Researcher: The target is an SRPBCC family protein from Bacteroidota, possibly just one domain of it.

Target sequence: MTIIKSNRESIGAPAEAIFNLLADYRNFNELLPEQVTNWKVSGDACSFTIKGMADISLKISQRLPNTQVIYSSLNASPFSFELVFNIEANSLSSFITCEFRGDLNPMLQMLAKAPLQNFVNMILDRLKFHFES

Starting minibinder: SEKIEEFARELTRDVVIASRQLAAELKDVEDKLAAVRAGDGDGDGDMTEEELEEARDDLIEQYRQMPPVAQLAVALFLITRNQ

This is the structural model for those sequences.
């Protein structure tokens, strides 16, 4: 199990507001870059295409009120992974981290660490932009 | 959003094609290395373990020189092909 962590981001919103946005999978599209196409919501899952690269489907597998939301890949995805959002209240703001968790072979662990870390940091930057713009 | 807009501009069709090709080459070399290390190293493609390791290192260096968006694309192609 490989764990790739984002930076710890400070967002000027209460933990409950951030949790409520993350805990509704229909909002996940707001956290994705514009290259994502074919966004769909079906049943209890969302799916999308990263242009020319991969079709990904996600379902929320854990909701811990105001502290954690976990998105897990579905069987239709080409590989198994999770995105773990941790929320820590800090007065009127919150600290947030996002972790990619997946089984990567040793070469992939070496090669994928930096780009996946950039990806989870981008997700947090979009989350911050949502609340602070 | 500035970081996201820059990411979108850099991900062109040529970048995706180059990333897919590098991922395929990396997978091929890794598969050949695994075969040689398992003791199957007689005469099929005629590269020694040392030559395959050098080829892999050259491909990794090419990867390291790619822009971040291309590196993500290579990683995603490798992940989806290693299922």
């Amino acid at each position: 199990m490989t764990i790739i962590k984002s930076n710890r981001e400070s967002i000027g919103a209460p933990a409950e507001a951030i949790f409520n946005l993350l805990a509704d999978y229909r909002n996940f599209n707001e956290l994705l870059p514009e290259q994502v196409t074919n966004w769909k919501v079906s049943g209890d899952a969302c799916s999308f295409t990263i242009k020319g690269m991969a079709d990904i489907s996600l379902k929320i597998s854990q909701r811990l009120p105001n502290t954690q939301v976990i998105y897990s890949s579905l069987n239709a995805s080409p590989f198994s992974f999770e995105l773990v959002f941790n929320i820590e209240a800090n007065s009127l703001s919150s600290f947030i981290t996002c972790e990619f968790r997946g089984d990567l072979n040793p070469m992939l662990q070496m090669l994928a660490k930096a780009p996946l870390q950039n990806f989870v940091n981008m997700i947090l930057d979009r989350l911050k932009f949502h609340f602070e713009s | 959003s500035e970081k996201i807009e820059e990411f979108a501009r850099e991900l062109t069709r040529d970048v995706v094609i180059a990333s897919r090709q590098l991922a395929a080459e990396l997978k091929d070399v890794e598969d050949k290395l695994a075969a040689v290390r398992a003791g199957d190293g007689d005469g099929d493609g005629d590269m020694t373990e040392e030559e395959l390791e050098e080829a892999r290192d050259d491909l990794i260096e090419q990867y390291r020189q790619m822009p971040p968006v291309a590196q993500l694309a290579v990683a995603l192609f490798l992940i989806t092909r290693n299922q």

Modeller: All structures and binding effects here are computed estimates that only experiments could confirm.

Researcher: The first variant is R64K/L78I. The binder's Arg64, in helix 2, grazes target Met110, and its Leu78, in helix 3, rests against target Met107 and Leu108. In the model, does this tighten or loosen the complex?

Modeller: It loosens the modelled complex, and no reliable placement emerges. Isoleucine branches close to the backbone and may fit less well than leucine, but this variant cannot separate the two changes.

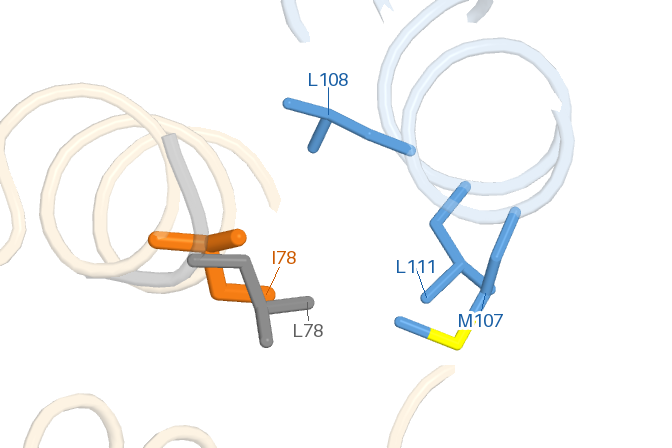
L78I beside target Met107, Leu108 and Leu111, with the old side chain gray, the new one orange and target residues blue. In every panel, a dashed line is a polar contact in that particular model; the text counts only contacts that most of the models share.

Researcher: The binder's Gln71, in helix 3, lies against target Pro115. Does Q71F improve predicted recognition?

Modeller: No, predicted recognition worsens sharply, with the binder's position left uncertain. A rigid ring may be too bulky where a flexible, polar side chain fits.

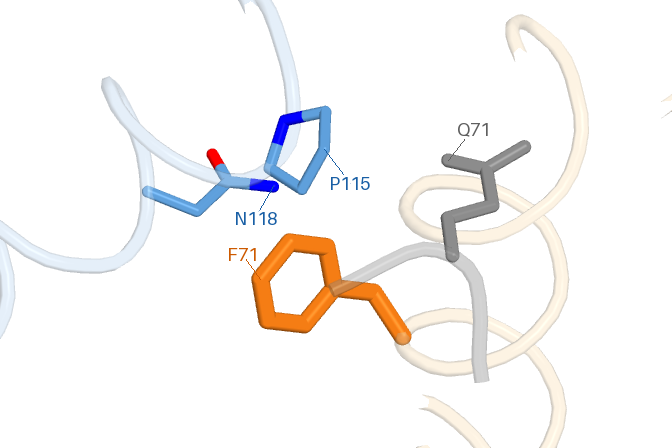
Q71F overlaid on the earlier pose, with target Pro115 and Asn118.

Researcher: Take R64K alone, at the binder's light contact with target Met110. Does it reduce predicted binding?

Modeller: No, predicted binding holds about level, and the starting design remains the running best. Lys64 makes no consistent target contact, while binder Phe7 picks up target Pro33. This suggests that L78I was the harmful change in the earlier pair.

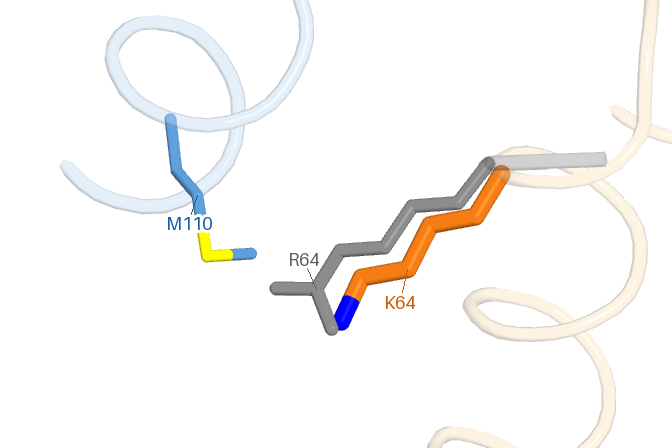
R64K near target Met110.

Researcher: The binder's Leu72, in helix 3, touches target Pro115. Does L72F tighten or loosen the modelled complex?

Modeller: It tightens the modelled complex and becomes the running best. Phe72 keeps Pro115 and also reaches target Phe119, so the larger ring probably covers more hydrophobic surface. The gain comes even though binder Val16 loses target Gly52 and binder Ala73 loses target Met53.

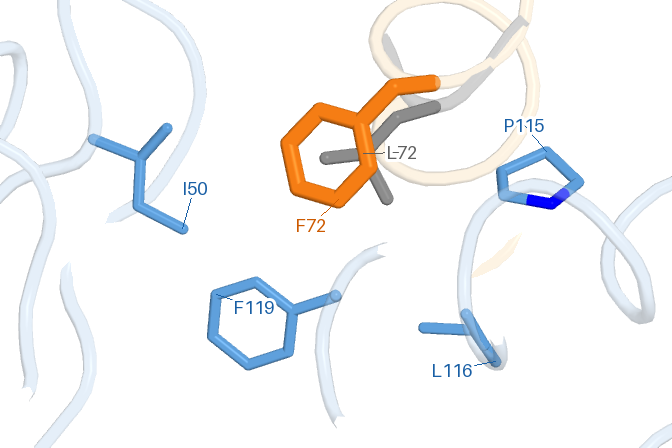
L72F among target Ile50, Pro115, Leu116 and Phe119.

Researcher: In helix 1, the binder's Glu30 sits against target Met107. Does E30K give better recognition in the model?

Modeller: No, modelled recognition is far worse, and the binder finds no dependable position. The charge reversal may be responsible, although a contact with uncharged methionine doesn't explain why.

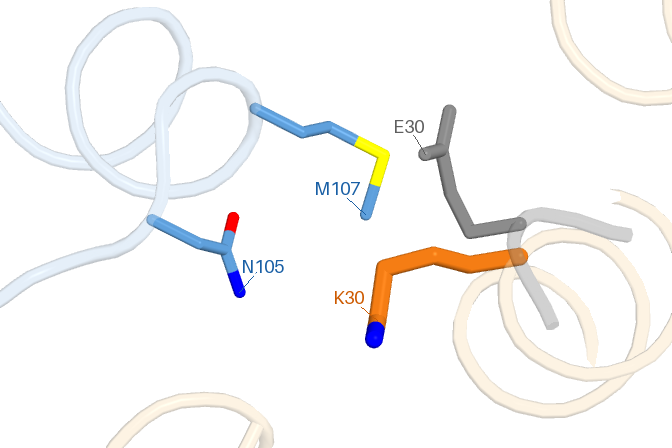
E30K near target Asn105 and Met107.

Researcher: The binder's Phe72 spans target Pro115 and Phe119. Is F72K expected to reduce binding?

Modeller: Yes, expected binding falls steeply, and the docking becomes uncertain. Lysine gives up the ring and would bring a charge into a hydrophobic patch, where shedding its water is probably costly.

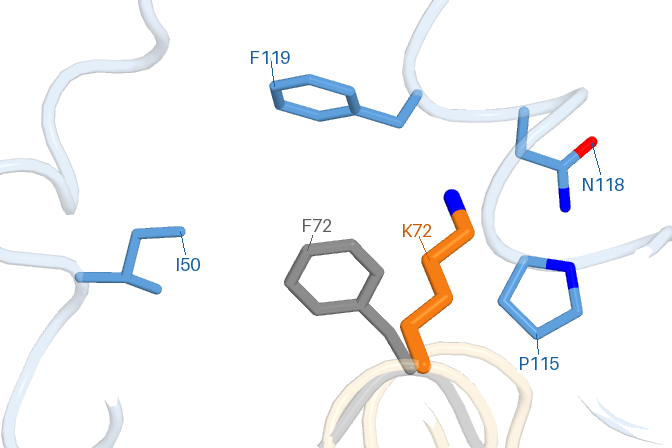
F72K overlaid on the earlier pose, with target Ile50, Pro115, Asn118 and Phe119.

Researcher: Next is A75G/N82D. The binder's Ala75, in helix 3, meets target Ala112, and its Asn82, in the terminal loop, brushes target Asn105 and Leu108. Is the computed complex tighter or looser?

Modeller: The computed complex is much looser, with no trustworthy arrangement. Glycine removes a methyl contact and tends to destabilize helices, while aspartate adds a charge and loses a hydrogen bond donor. Either could be responsible.

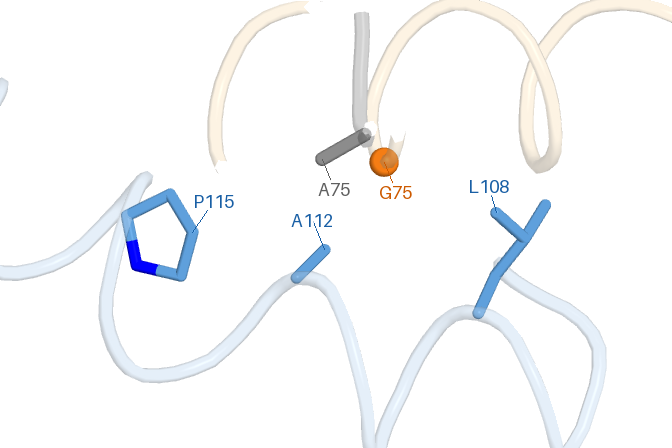
A75G overlaid on the earlier pose, with target Leu108, Ala112 and Pro115.

Researcher: F72Y adds a hydroxyl to the binder ring lying on target Pro115 and Phe119. Does predicted recognition improve?

Modeller: No, it is predicted to worsen greatly, and the binder has no settled placement. The hydroxyl may be crowded or buried without a partner. Together with the lysine result, this suggests the site needs a wholly nonpolar side chain.

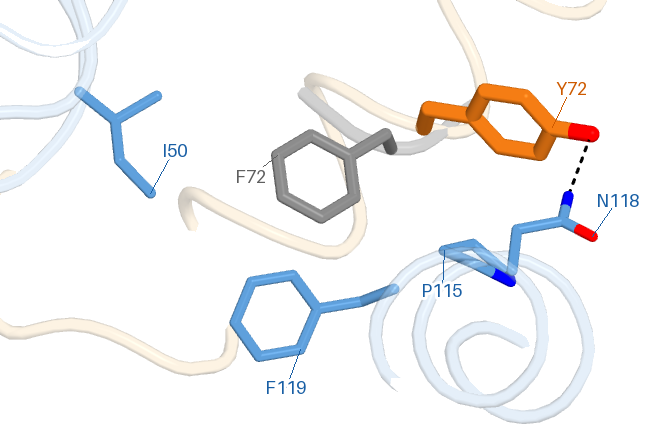
F72Y among target Ile50, Pro115, Asn118 and Phe119.

Researcher: Now L26H/Q71F. The binder's Leu26, in helix 1, lightly touches target Met107 and Leu111, and its Gln71 now only skims target Pro115. Does the pair reduce modelled binding?

Modeller: Yes, modelled binding drops heavily, without a convincing pose. Q71F was already damaging alone and may account for this. Histidine could be too polar for its hydrophobic neighbours, but its effect isn't isolated.

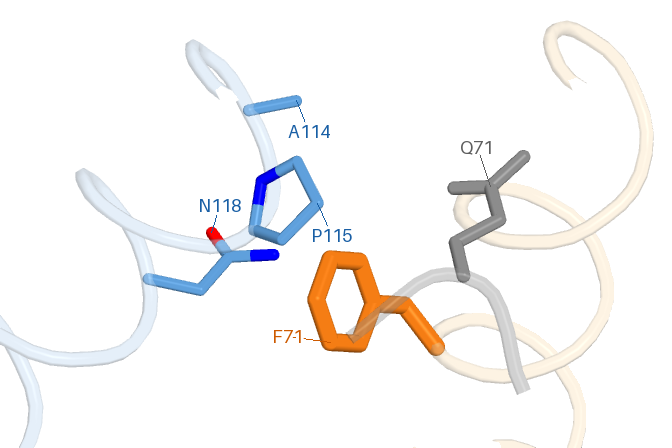
Q71F overlaid on the earlier pose, with target Ala114, Pro115 and Asn118.

Researcher: E30R puts arginine where the binder's glutamate contacts target Met107. Does the model show a tighter or looser complex?

Modeller: A much looser one, with the binder docked differently. Arg30 hydrogen bonds to the backbone of target Lys51, close to that residue's own positive charge. As with lysine, a positive side chain here seems to disfavor the original arrangement.

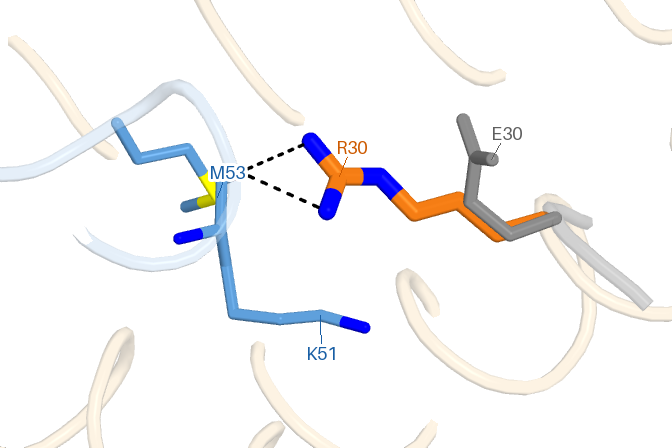
E30R with target Lys51 and Met53, the old binder overlaid on the new pose.

Researcher: The binder's Ile79, in helix 3, nestles against target Phe79, Leu104 and Leu108. Does I79L confer better predicted recognition?

Modeller: Yes, predicted recognition improves, and I79L joins L72F in the running best. Leu79 touches the same target residues, and binder Ile4 gains target Pro33. The local contacts don't explain the gain, though leucine may fit the cluster better and generally suits helices better than isoleucine.

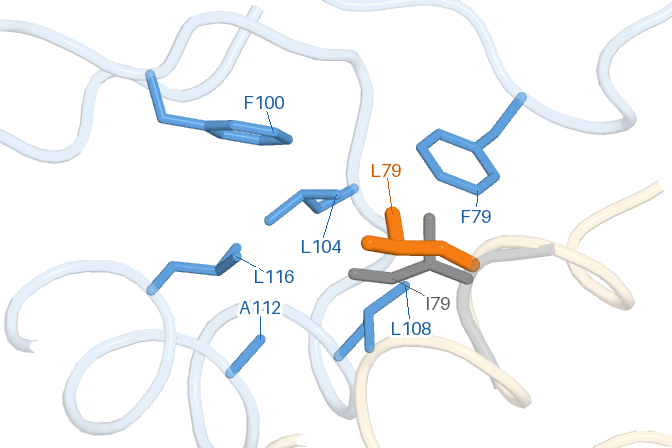
I79L among target Phe79, Phe100, Leu104, Leu108, Ala112 and Leu116.

Researcher: With Leu79 in place, the binder's Glu30 still meets target Met107. Does E30R reduce predicted binding on this background?

Modeller: Yes, by a large margin, and the predicted pose is again different. Arg30 lies against target Met53 and hydrogen bonds to the backbone of target Lys51, with like charges close together. Those contacts apparently cannot make up for leaving the original arrangement.

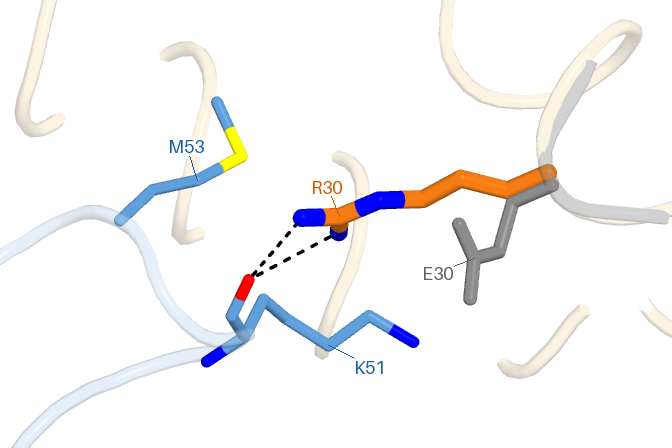
E30R beside target Lys51 and Met53, with the old binder superimposed on the new pose.

Researcher: Consider V16T/Y63H. The binder's Val16, in helix 1, grazes target Lys51, Gly52 and Met53. Its Tyr63, in helix 2, leans on target Leu111 and hydrogen bonds to that residue's backbone. Does the modelled complex tighten or loosen?

Modeller: It loosens greatly in the model, and the placement is unreliable. Histidine may be too short to keep tyrosine's hydrogen bond, and threonine makes a nonpolar spot more polar. Their effects can't be told apart here.

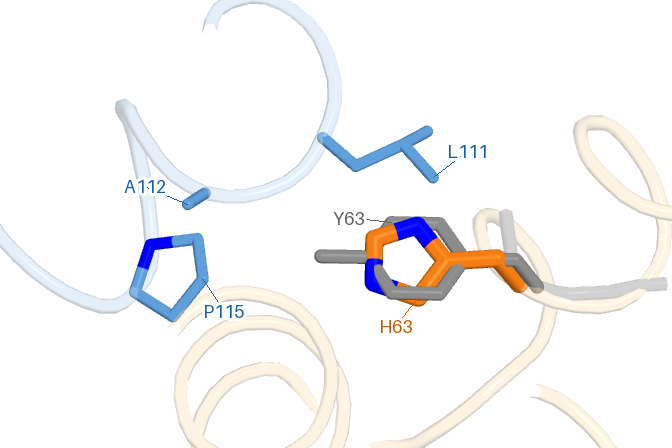
Y63H overlaid on the earlier pose, with target Leu111, Ala112 and Pro115.

Researcher: Y63W alone replaces that binder tyrosine, with its ring contact and hydrogen bond to target Leu111. Is recognition expected to improve?

Modeller: No, expected recognition is far poorer, with no clear docking position. Tryptophan is bulkier and holds its hydrogen bond donor elsewhere, so it probably cannot reproduce tyrosine's geometry.

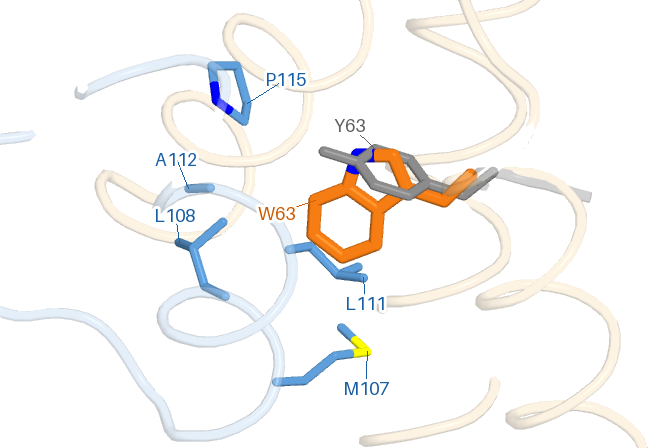
Y63W overlaid on the earlier pose, with target Met107, Leu108, Leu111, Ala112 and Pro115.

Researcher: In F7Y/T80M, the binder's Phe7, in helix 1, starts against target Gln35, and its Thr80, in helix 3, against target Pro78. Does the pair reduce computed binding?

Modeller: No, it increases computed binding, and both changes enter the running best. Met80 touches target Pro78 and Phe79, while Tyr7 has no lasting target contact. Binder Ala73 regains target Met53, binder Asn82 hydrogen bonds to the backbone of target Asp103, and binder Ile4 loses target Pro33 and Arg126. Methionine's longer nonpolar reach is a plausible cause, but neither change appears alone.

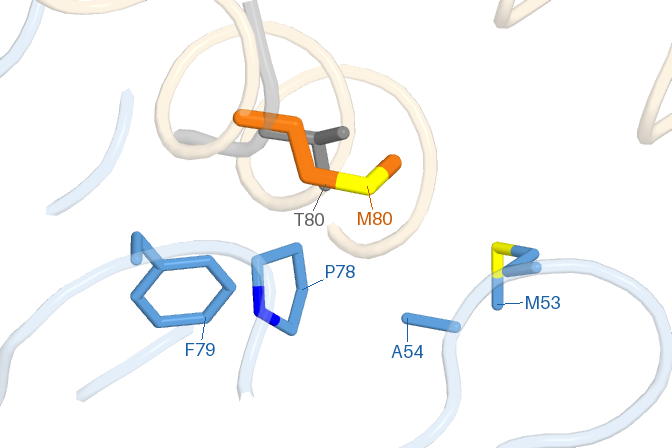
T80M beside target Met53, Ala54, Pro78 and Phe79.

Researcher: The binder's Leu78 rests on target Leu108. Does L78Y make the predicted complex tighter or looser?

Modeller: The predicted complex is far looser, and its arrangement is uncertain. Tyrosine may be too large for this space. Along with the earlier isoleucine variant, that suggests leucine's particular shape matters.

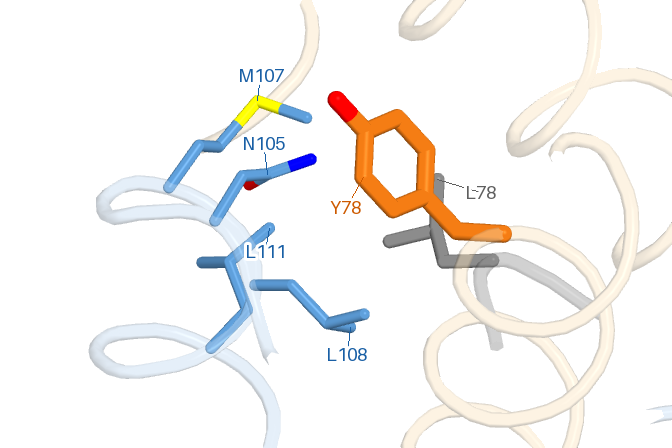
L78Y overlaid on the earlier pose, with target Asn105, Met107, Leu108 and Leu111.

Researcher: The binder's Ala75 faces target Ala112. Does A75D improve modelled recognition?

Modeller: No, modelled recognition deteriorates badly, leaving no credible placement. Contact between two alanines implies a narrow, nonpolar gap, which probably accommodates neither aspartate's extra size nor its charge.

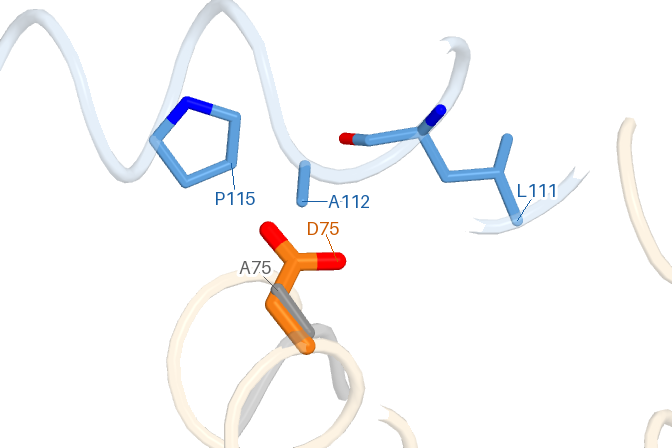
A75D overlaid on the earlier pose, with target Leu111, Ala112 and Pro115.

Researcher: E30V/Y63W alters the binder's Glu30, against target Met107, and its Tyr63, which touches and hydrogen bonds to target Leu111. Does it reduce predicted binding?

Modeller: Yes, predicted binding is much weaker, and the pose shifts. Val30 keeps Met107, and Trp63 touches target Leu111, Ala112 and Pro115 without the hydrogen bond. Binder Pro68 gains target Met122, and binder Val69 gains target Pro33 and Gln35. However, binder Leu26, Phe72 and Ala75 lose target Met107, Pro115 and Ala112, respectively. Tryptophan may be pushing the binder out of place; since it was damaging alone, valine's own effect stays unknown.

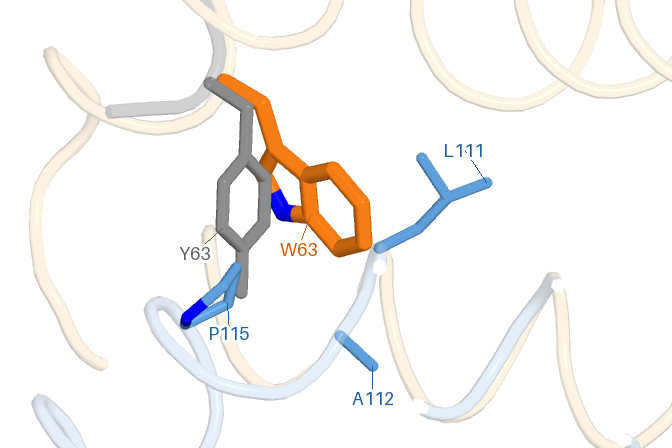
Y63W with target Leu111, Ala112 and Pro115, the old binder overlaid on the new pose.

Researcher: Which design is best overall?

Modeller: The one carrying F7Y/L72F/I79L/T80M. It is predicted to bind far better than the starting design, with a confidently modelled interface.

Final sequence: SEKIEEYARELTRDVVIASRQLAAELKDVEDKLAAVRAGDGDGDGDMTEEELEEARDDLIEQYRQMPPVAQFAVALFLLMRNQ

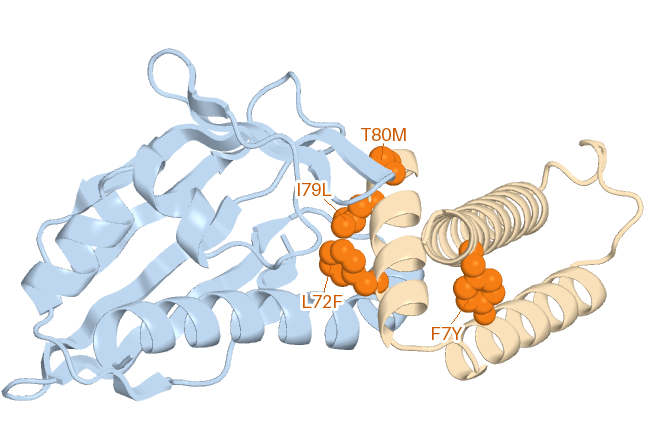
The whole final complex, with the target pale blue, the binder pale orange and side chains that differ from the start as orange spheres.

Researcher: What does this target want from a binder?

Modeller: The predictions favor a closely fitted hydrophobic face, carried mainly by the binder's helix 3. That means Phe72 against target Pro115 and Phe119, a small Ala75 against target Ala112, Leu78 against target Leu108, and Leu79 among target Phe79, Leu104 and Leu108. Binder Ala73, Leu76 and Phe77 cover target Met53. Binder Met80 reaches target Pro78 and Phe79, though its benefit is seen only together with Tyr7.

Around that face, the predictions favor keeping the binder's Tyr63 for its hydrogen bond to the backbone of target Leu111, and its Glu30 beside target Met107. Binder Ile60 adds nonpolar contact with target Met110 and Leu111, and binder Asn82 hydrogen bonds to target Asp103 and Asn105. Binder position 64 tolerates arginine or lysine.

On the binder, the predictions argue against positive charge at 30, tryptophan at 63, phenylalanine at 71, polar or charged groups at 72, aspartate at 75, and tyrosine or probably isoleucine at 78. Extra bulk is favored only where there seems to be nonpolar space to fill without disturbing the pose.